# Editing a nanobody against adenosylcobinamide kinase

The target is adenosylcobinamide kinase from Agathobacter.

Target sequence: MKLLIGGYAQGKLEYAKRQLPDAELVDLADEMQKMTQNALIVYHLELFVRRICESHQDDSVVDEQHLTDEIWEQLEQYLQERTQDIIFISTEVGNGIIPMERAERVWREILGRVLVRLAARADYVERIICGMSQSIK

Starting nanobody (both chains are numbered sequentially): QVQLQESGGGLVQPGGSLRLSCAASGDIRRNGLKGWYRQSPGKQRELVATILGSYPLIHVYSVKGRFTISRENAKNAWYLQMNSLKPEDTGVYYCHAYLGRGQKSWGQGTQVTVSS

Predicted structure:
């Protein structure tokens, strides 16, 4: 499994498509998704995490670790019993200005925790800057 | 202590519909991760669908567009609507819920049989 990270509009999806030209695209922002033995590009991880966090924005709701675990349990299904390559694509977190709003800080924290788990499972982690790859792992 | 009970299984003709229900008792997060597995005869149990918050995900390609997962948090219940049923959908369907710390709860299963 490969993890691609990078800032907004850095060409992550186009880079992934060049790596896996025949891969099916799973856009986590839009559709109910299929499990397949084909190569996969899993896109918009940051929007998926944000959407889940927003649906749980009642202040009386679970701590960040519990929600991270639930998100991970759902994402881990894409990793089960795969024989073909998979690339996850996400924006980075932890770079730049700390958001003033609590809701923004919460989902960025949770996304960071999810990315740590993905990076630990990844064979390769790359950062995409202006369409170019920087190897991290 | 958490207990899950499935209902709504049965015998149906090809092309028919069934609605499976899972009712939870005990201390379980109502908007947490829930799902449905199935086990066809002679096969391993497979994950069919999950829902986290209001975000559903269908995990089996052959049921995309035919099956829908939903939840009713006020009743602590979730559902699998199965339309356009085919003989290959025959099996025992299990609901499940994530309890935290890697622990899950499972129902006893409900039989779905699609046969003419």
């Amino acid at each position: 499994m490969k993890l691609l990270i990078g800032g907004y509009a850095q060409g992550k999806l186009e880079y992934a498509k060049r790596q896996l030209p025949d891969a099916e695209l799973v856009d986590l922002a839009d559709e109910m998704q299929k499990m397949t033995q084909n190569a996969l590009i899993v896109y918009h991880l940051e929007l998926f995490v944000r959407r889940i966090c927003e649906s749980h924005q009642d202040d009386s709701v679970v701590d960040e670790q519990h929600l991270t675990d639930e998100i991970w349990e759902q994402l881990e299904q894409y990793l089960q019993e795969r024989t073909q390559d998979i690339i996850f694509i996400s924006t980075e977190v932890g770079n730049g200005i700390i958001p003033m709003e609590r809701a923004e800080r919460v989902w960025r924290e949770i996304l960071g925790r999810v990315l740590v788990r993905l990076a630990a499972r990844a064979d390769y982690v790359e950062r995409i800057i202006c369409g170019m790859s920087q190897s991290i792992k | 202590q958490v207990q899950l009970q499935e209902s709504g299984g049965g015998l149906v003709q090809p092309g028919g519909s069934l609605r499976l229900s899972c009712a939870a008792s005990g201390d379980i997060r109502r908007n947490g991760l829930k799902g449905w597995y199935r086990q066809s005869p002679g096969k391993q149990r497979e994950l069919v669908a999950t829902i986290l918050g209001s975000y559903p995900l269908i995990h089996v390609y052959s049921v995309k567009g035919r099956f829908t997962i939903s939840r009713e948090n006020a009743k602590n219940a979730w559902y699998l609507q199965m339309n356009s049923l085919k003989p290959e959908d025959t099996g025992v369907y299990y609901c499940h819920a994530y309890l935290g710390r890697g622990q899950k709860s499972w129902g006893q299963g409900t039989q779905v049989t699609v046969s003419s």

All structures and changes in binding described here are predictions, not measurements.

## Step 1: S54D and L57Y

The CDR2 edits S54D and L57Y are computed to be strongly unfavorable. In the starting binder, Ser54 grazes target Ser55, and Leu57 rests against target Met32, Gln33 and Tyr78. The variant has no reliable docked position. Tyrosine may crowd the leucine's site, or the new charge may be costly. The starting design stays.

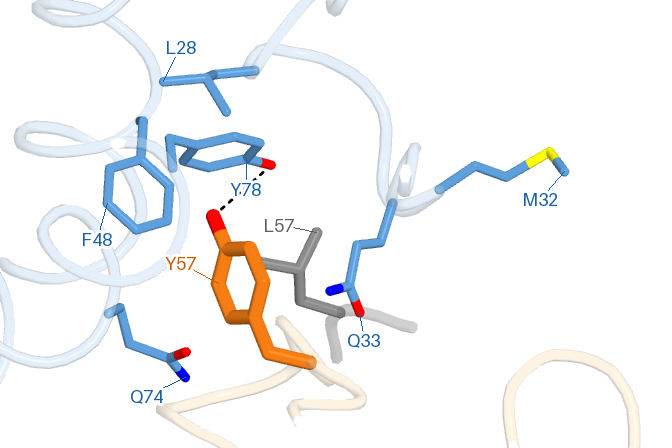
L57Y, with the old side chain gray, the new one orange, and target residues including Met32, Gln33 and Tyr78 blue. Here and below, any dashes link polar atoms that lie close in one sampled model; a bond that most other predictions lack is treated as absent in the text.

## Step 2: S54T and P56V

With S54T and P56V, the computed change is favorable. Where serine only brushed target Ser55, binder Thr54 packs against it and forms a hydrogen bond involving the backbone. Binder position 56 trades a faint contact with target Met32 for one with Glu31.

Both new residues are beta-branched and suit an extended chain, and valine has the backbone NH that proline lacks. This may help CDR2 lie along the target's strand. Both edits are carried forward.

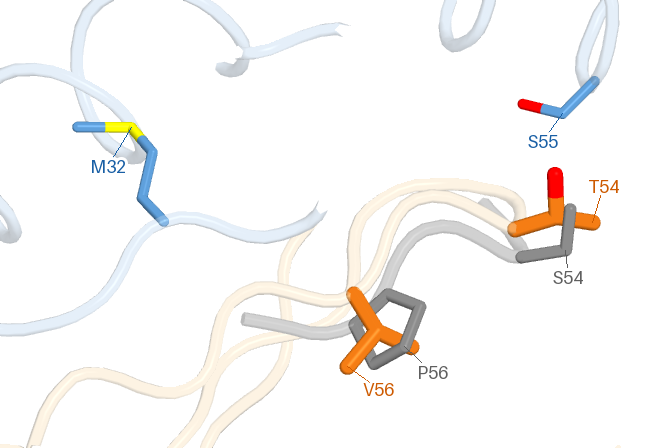
S54T and P56V beside target Met32 and Ser55.

## Step 3: L52K and G53T

L52K with G53T is computed to be highly unfavorable relative to the best design so far. Binder Leu52 lies against target Ile52, Glu70 and Ile71, while Gly53 skims target Ser55 and His56. No convincing complex emerges after the edits. Burying lysine's charge beside two isoleucines is a plausible cost, and threonine may not fit where glycine does.

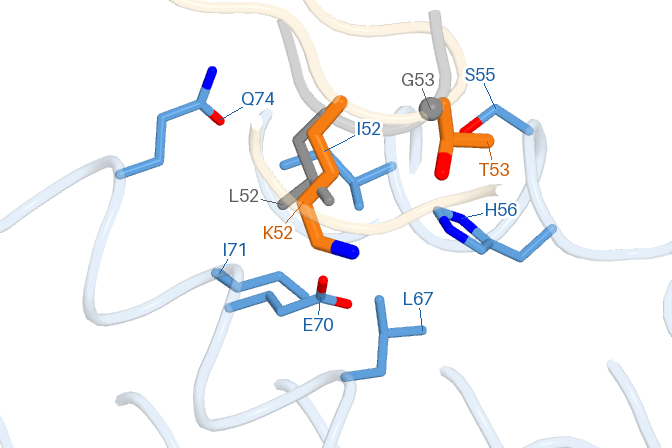
L52K and G53T overlaid on the earlier pose, near target Ile52, Ser55, His56 and Ile71.

## Step 4: R29P and R30P

Two CDR1 edits, R29P and R30P, are computed to be favorable. Binder Arg29 gives up a salt bridge to target Glu70, a hydrogen bond to His56 and packing against His66. Pro29 instead sits on target Val61 and Val62. Binder Arg30 has no lasting contact, and its replacement just reaches target Asp59.

Elsewhere, binder Asn31 moves its packing from target His56 to Ser55, binder Leu52 gains target Gln74, and binder Tyr98 gains target His66. A stiffer loop and a nonpolar ring against two valines may outweigh the lost polar contacts. Both prolines join the best design so far.

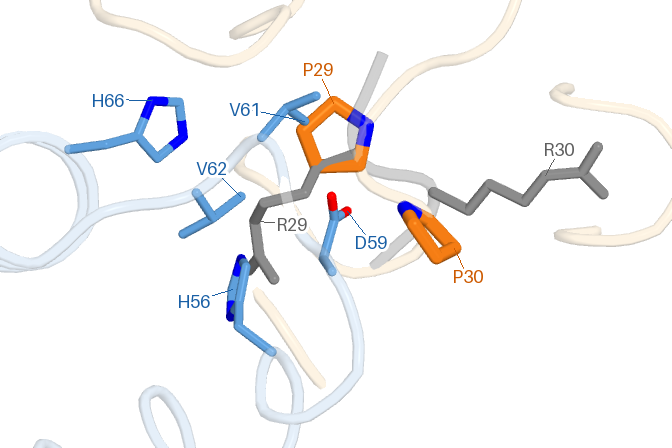
R29P and R30P near target Asp59, Val61 and Val62, with the old binder overlaid on the new pose.

## Step 5: G32R and Y55V

Combining G32R with Y55V is computed to be unfavorable. Binder Arg32 forms a salt bridge with target Glu70, which glycine hardly reaches. Binder Val55 keeps the tyrosine's packing against target Phe48, Arg51 and Ile52, but loses packing against Leu28 and Glu31, along with hydrogen bonds to Arg51 and the Leu28 backbone.

The binder also shifts, undoing the neighboring gains of step 4 while picking up other contacts. The new salt bridge seemingly cannot repay these losses, and neither edit is kept.

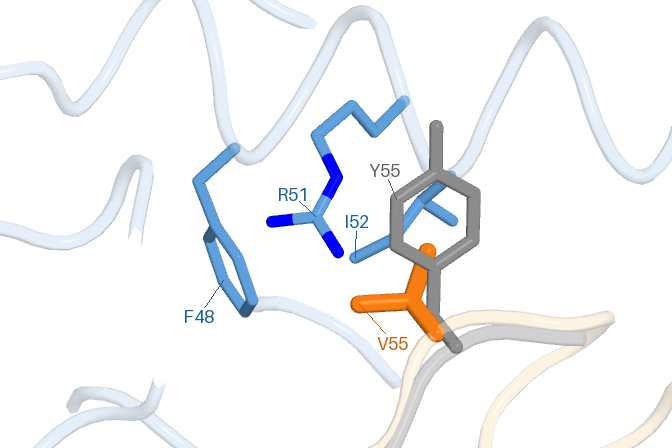
Y55V against target Phe48, Arg51 and Ile52, with the old binder overlaid on the new pose.

## Step 6: I58F and L99V

For I58F and L99V, the prediction is strongly unfavorable. Binder Ile58 pairs backbone to backbone with target Gln33 and Met35, and Leu99 in CDR3 lightly touches target Val61 and His66. The variant cannot be placed with confidence. Side chains influence backbone shape, so losing the strand-favoring isoleucine could disturb that pairing.

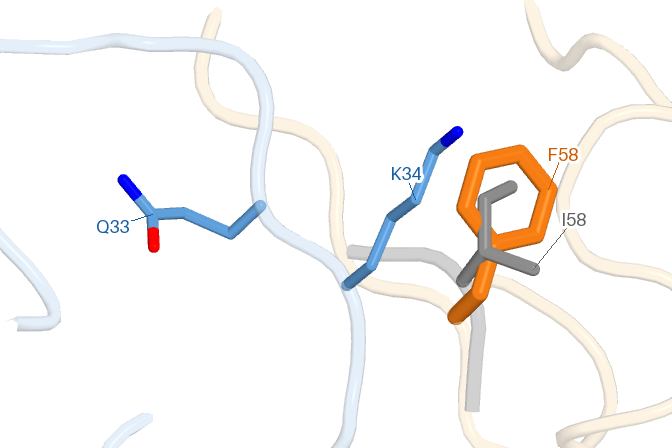
I58F overlaid on the earlier pose, beside target Gln33 and Lys34.

## Step 7: N31R and Y98L

N31R and Y98L together are computed to be very unfavorable. Binder Asn31 packs against target Ser55 and hydrogen-bonds to its backbone, whereas arginine only grazes it. Binder Tyr98 spans target His66, Asp69, Glu70 and Glu73, with a hydrogen bond to the last. Leucine meets only target His56 and Glu70.

The pose moves, and binder Leu33 swaps its backbone hydrogen bond from target Glu70 to His56. Tyrosine's broad ring and hydroxyl probably suit this acidic helix better than leucine does, though either edit could drive the loss.

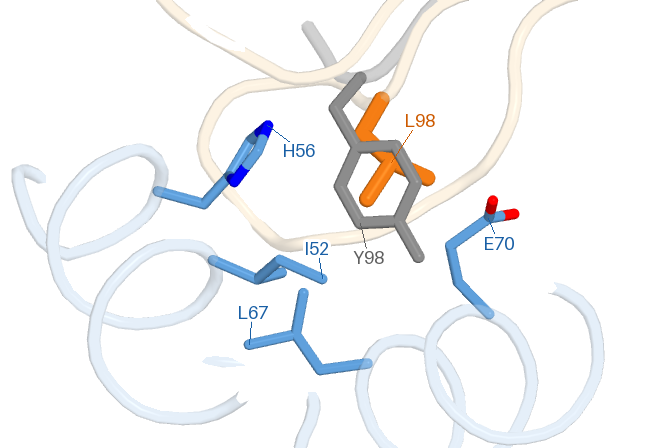
Y98L near target His56 and Glu70, with the old binder overlaid on the new pose.

## Step 8: L52R and Y98H

The computed effect of L52R with Y98H is sharply unfavorable. No dependable pose remains. As in step 3, a charge replaces binder Leu52 beside target Ile52 and Ile71, suggesting that nearby Glu70 does not make this a good site for a cation. Histidine may also be too short to reproduce the tyrosine's bond to target Glu73.

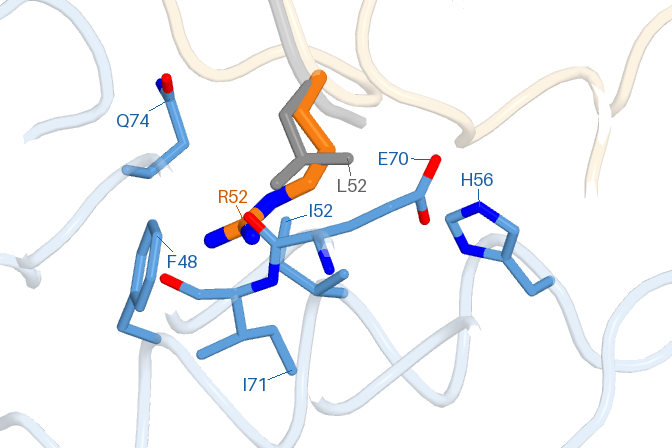
L52R overlaid on the earlier pose, among target Ile52, Glu70, Ile71 and Gln74.

## Step 9: G32A and I58L

G32A plus I58L is computed to be highly unfavorable. Binder Gly32 sits lightly by target His56 and Glu70, and Ile58 pairs with the target backbone. Although both edits are chemically modest, the variant finds no clear placement. Since the much larger Arg32 still docks in step 5, crowding by alanine is a weak explanation, and altered backbone preferences seem more plausible.

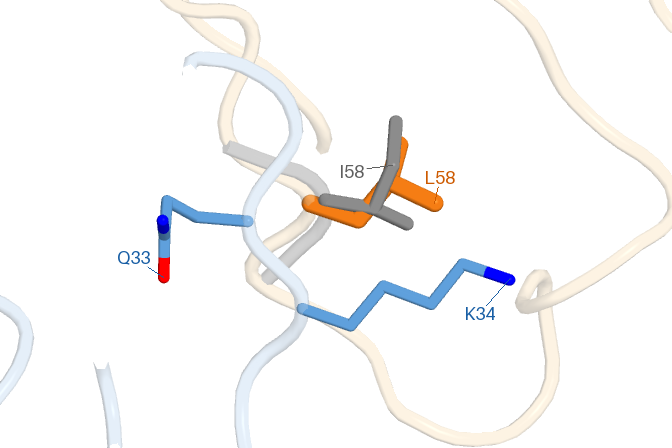
I58L overlaid on the earlier pose, next to target Gln33 and Lys34.

## Step 10: L57I and I58W

The adjacent edits L57I and I58W are computed to be strongly unfavorable. In the best design so far, binder Leu57 contacts target Gln33, Lys34, Met35 and Gln77, right beside the backbone bonds of binder Ile58. The edited complex is too uncertain to interpret. Moving a branch point and adding a bulky indole may spoil the fit along this strand.

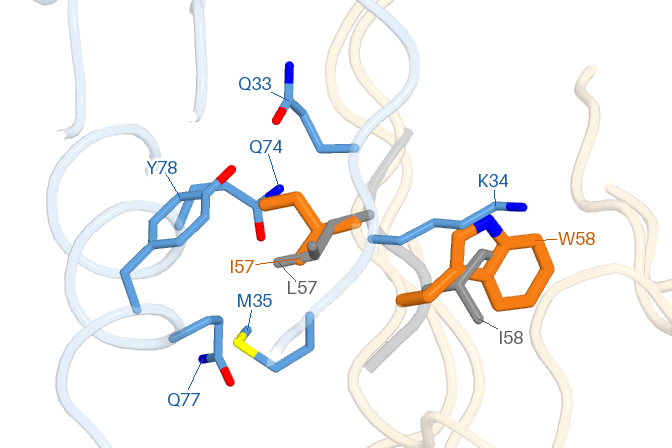
L57I and I58W overlaid on the earlier pose, near target Gln33, Lys34, Met35 and Gln77.

## Step 11: Y55R and V56G

Y55R paired with V56G gives a very unfavorable prediction. Binder Arg55 forms a salt bridge with target Glu31 and still touches Arg51, but loses the tyrosine's contacts with Leu28, Phe48 and Ile52.

In the best design so far, binder Val56 now packs against target Met32 and pairs with the backbone of Glu31 and Gln33. In the variant's shifted pose, glycine merely brushes target Gln74. Losing both hydrophobic packing and strand pairing likely outweighs the new ion pair.

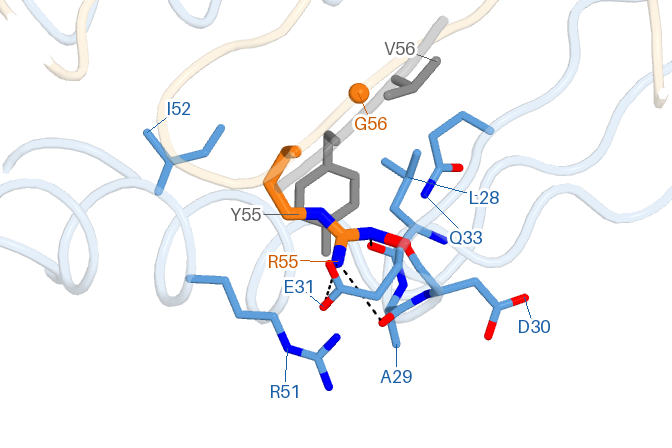
Y55R and V56G with target Leu28, Glu31, Gln33, Arg51 and Ile52.

## Step 12: L33R and G53L

L33R and G53L are computed to be sharply unfavorable. Binder Leu33 leans on target Glu70 and Glu73 and has a backbone hydrogen bond to Glu70. Arginine might seem a match for those acids, yet no credible pose results. Leucine may also lack room where binder Gly53 approaches target Ile52 and Ser55.

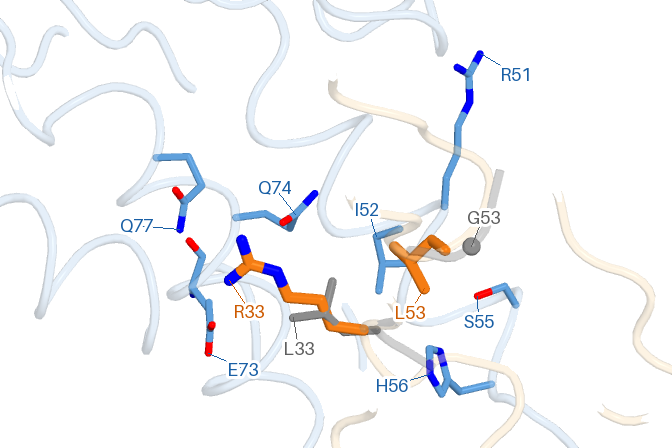
L33R and G53L overlaid on the earlier pose, near target Ile52, Ser55 and Glu73.

## Step 13: I28L and T50K

With I28L and T50K, the computed outcome is strongly unfavorable. Binder Ile28 has no persistent target contact, while Thr50 hydrogen-bonds to target Gln74. The variant does not dock reliably. Lysine may be too long for the threonine's site, although an indirect effect of I28L on CDR1 remains possible.

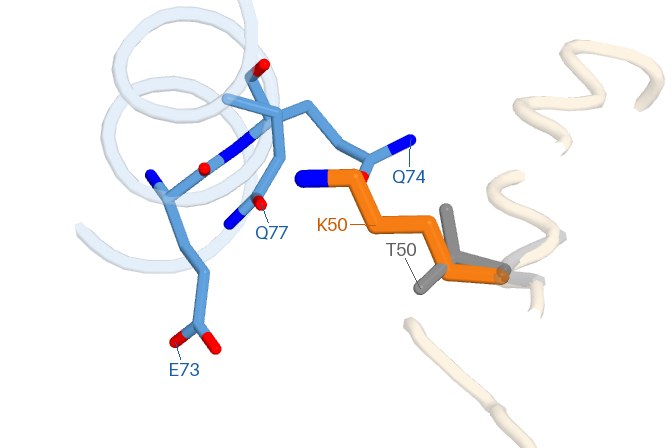
T50K overlaid on the earlier pose, facing target Glu73, Gln74 and Gln77.

## Step 14: L99Y and G100Q

In CDR3, L99Y and G100Q are computed to be highly unfavorable. Both original residues only skim target Val61 and His66, and the variant has no trustworthy placement. Such faint contacts do not explain so large a loss.

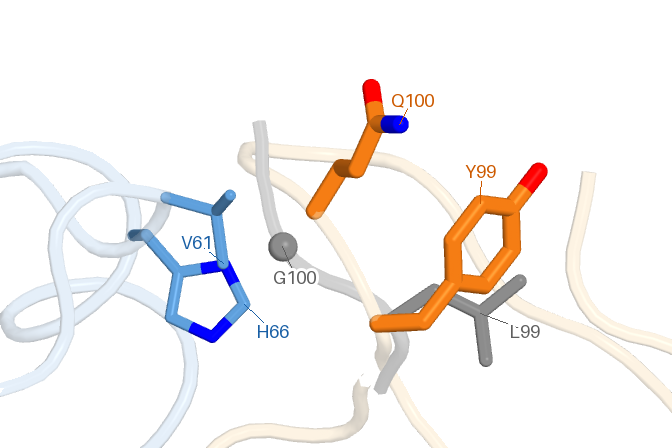
L99Y and G100Q overlaid on the earlier pose, beside target Val61 and His66.

## Step 15: Y55L and I58L

Y55L with I58L is computed to be very unfavorable. No well-defined complex forms in the model. Leucine lacks the ring and hydroxyl that binder Tyr55 presents around target Leu28, Phe48 and Arg51. I58L also appears in step 9, which strengthens suspicion of that edit without isolating it.

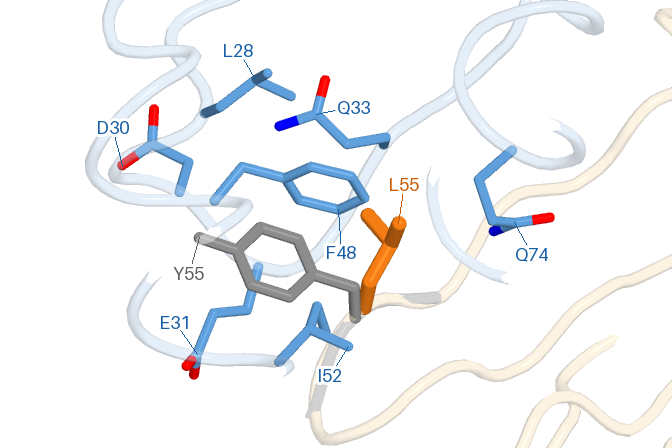
Y55L overlaid on the earlier pose, among target Leu28, Glu31, Phe48 and Ile52.

## The final design: R29P, R30P, S54T and P56V

The best design overall carries the edits from steps 2 and 4, and its binding is computed to be far more favorable than that of the starting nanobody.

Final sequence: QVQLQESGGGLVQPGGSLRLSCAASGDIPPNGLKGWYRQSPGKQRELVATILGTYVLIHVYSVKGRFTISRENAKNAWYLQMNSLKPEDTGVYYCHAYLGRGQKSWGQGTQVTVSS

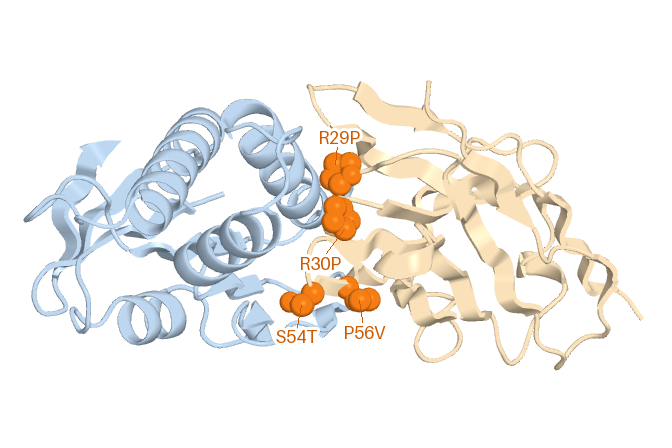
The whole final complex, with the target pale blue, the binder pale orange and the side chains that differ from the start as orange spheres.

## What this target wants from a binder

Because every step pairs two edits, preferences at single positions are inferences. The predictions favor an interface centered on CDR2. Binder Val56 and Ile58, both beta-branched, pair with the target backbone from Glu31 to Met35, with Leu57 packing between them. Binder position 55 appears to need tyrosine's ring and hydroxyl, and position 52 a nonpolar side chain against target Ile52 and Ile71. Small polar residues suit binder positions 50 and 54, whose threonines hydrogen-bond to target Gln74 and Glu31, respectively, in the final model.

Along the target's acidic helix, the favored design keeps binder Leu33 and Tyr98, with Lys104 forming a salt bridge to target Glu73. In CDR1, it keeps Asn31 against target Ser55 and adds the proline pair, with Pro29 on target Val61 and Val62.

The predictions argue against charging binder position 52, enlarging Gly53, or replacing Tyr55, Ile58 or Tyr98. They also discourage adding positive charge simply because the target surface is acidic: every variant that introduces arginine or lysine is computed to be unfavorable.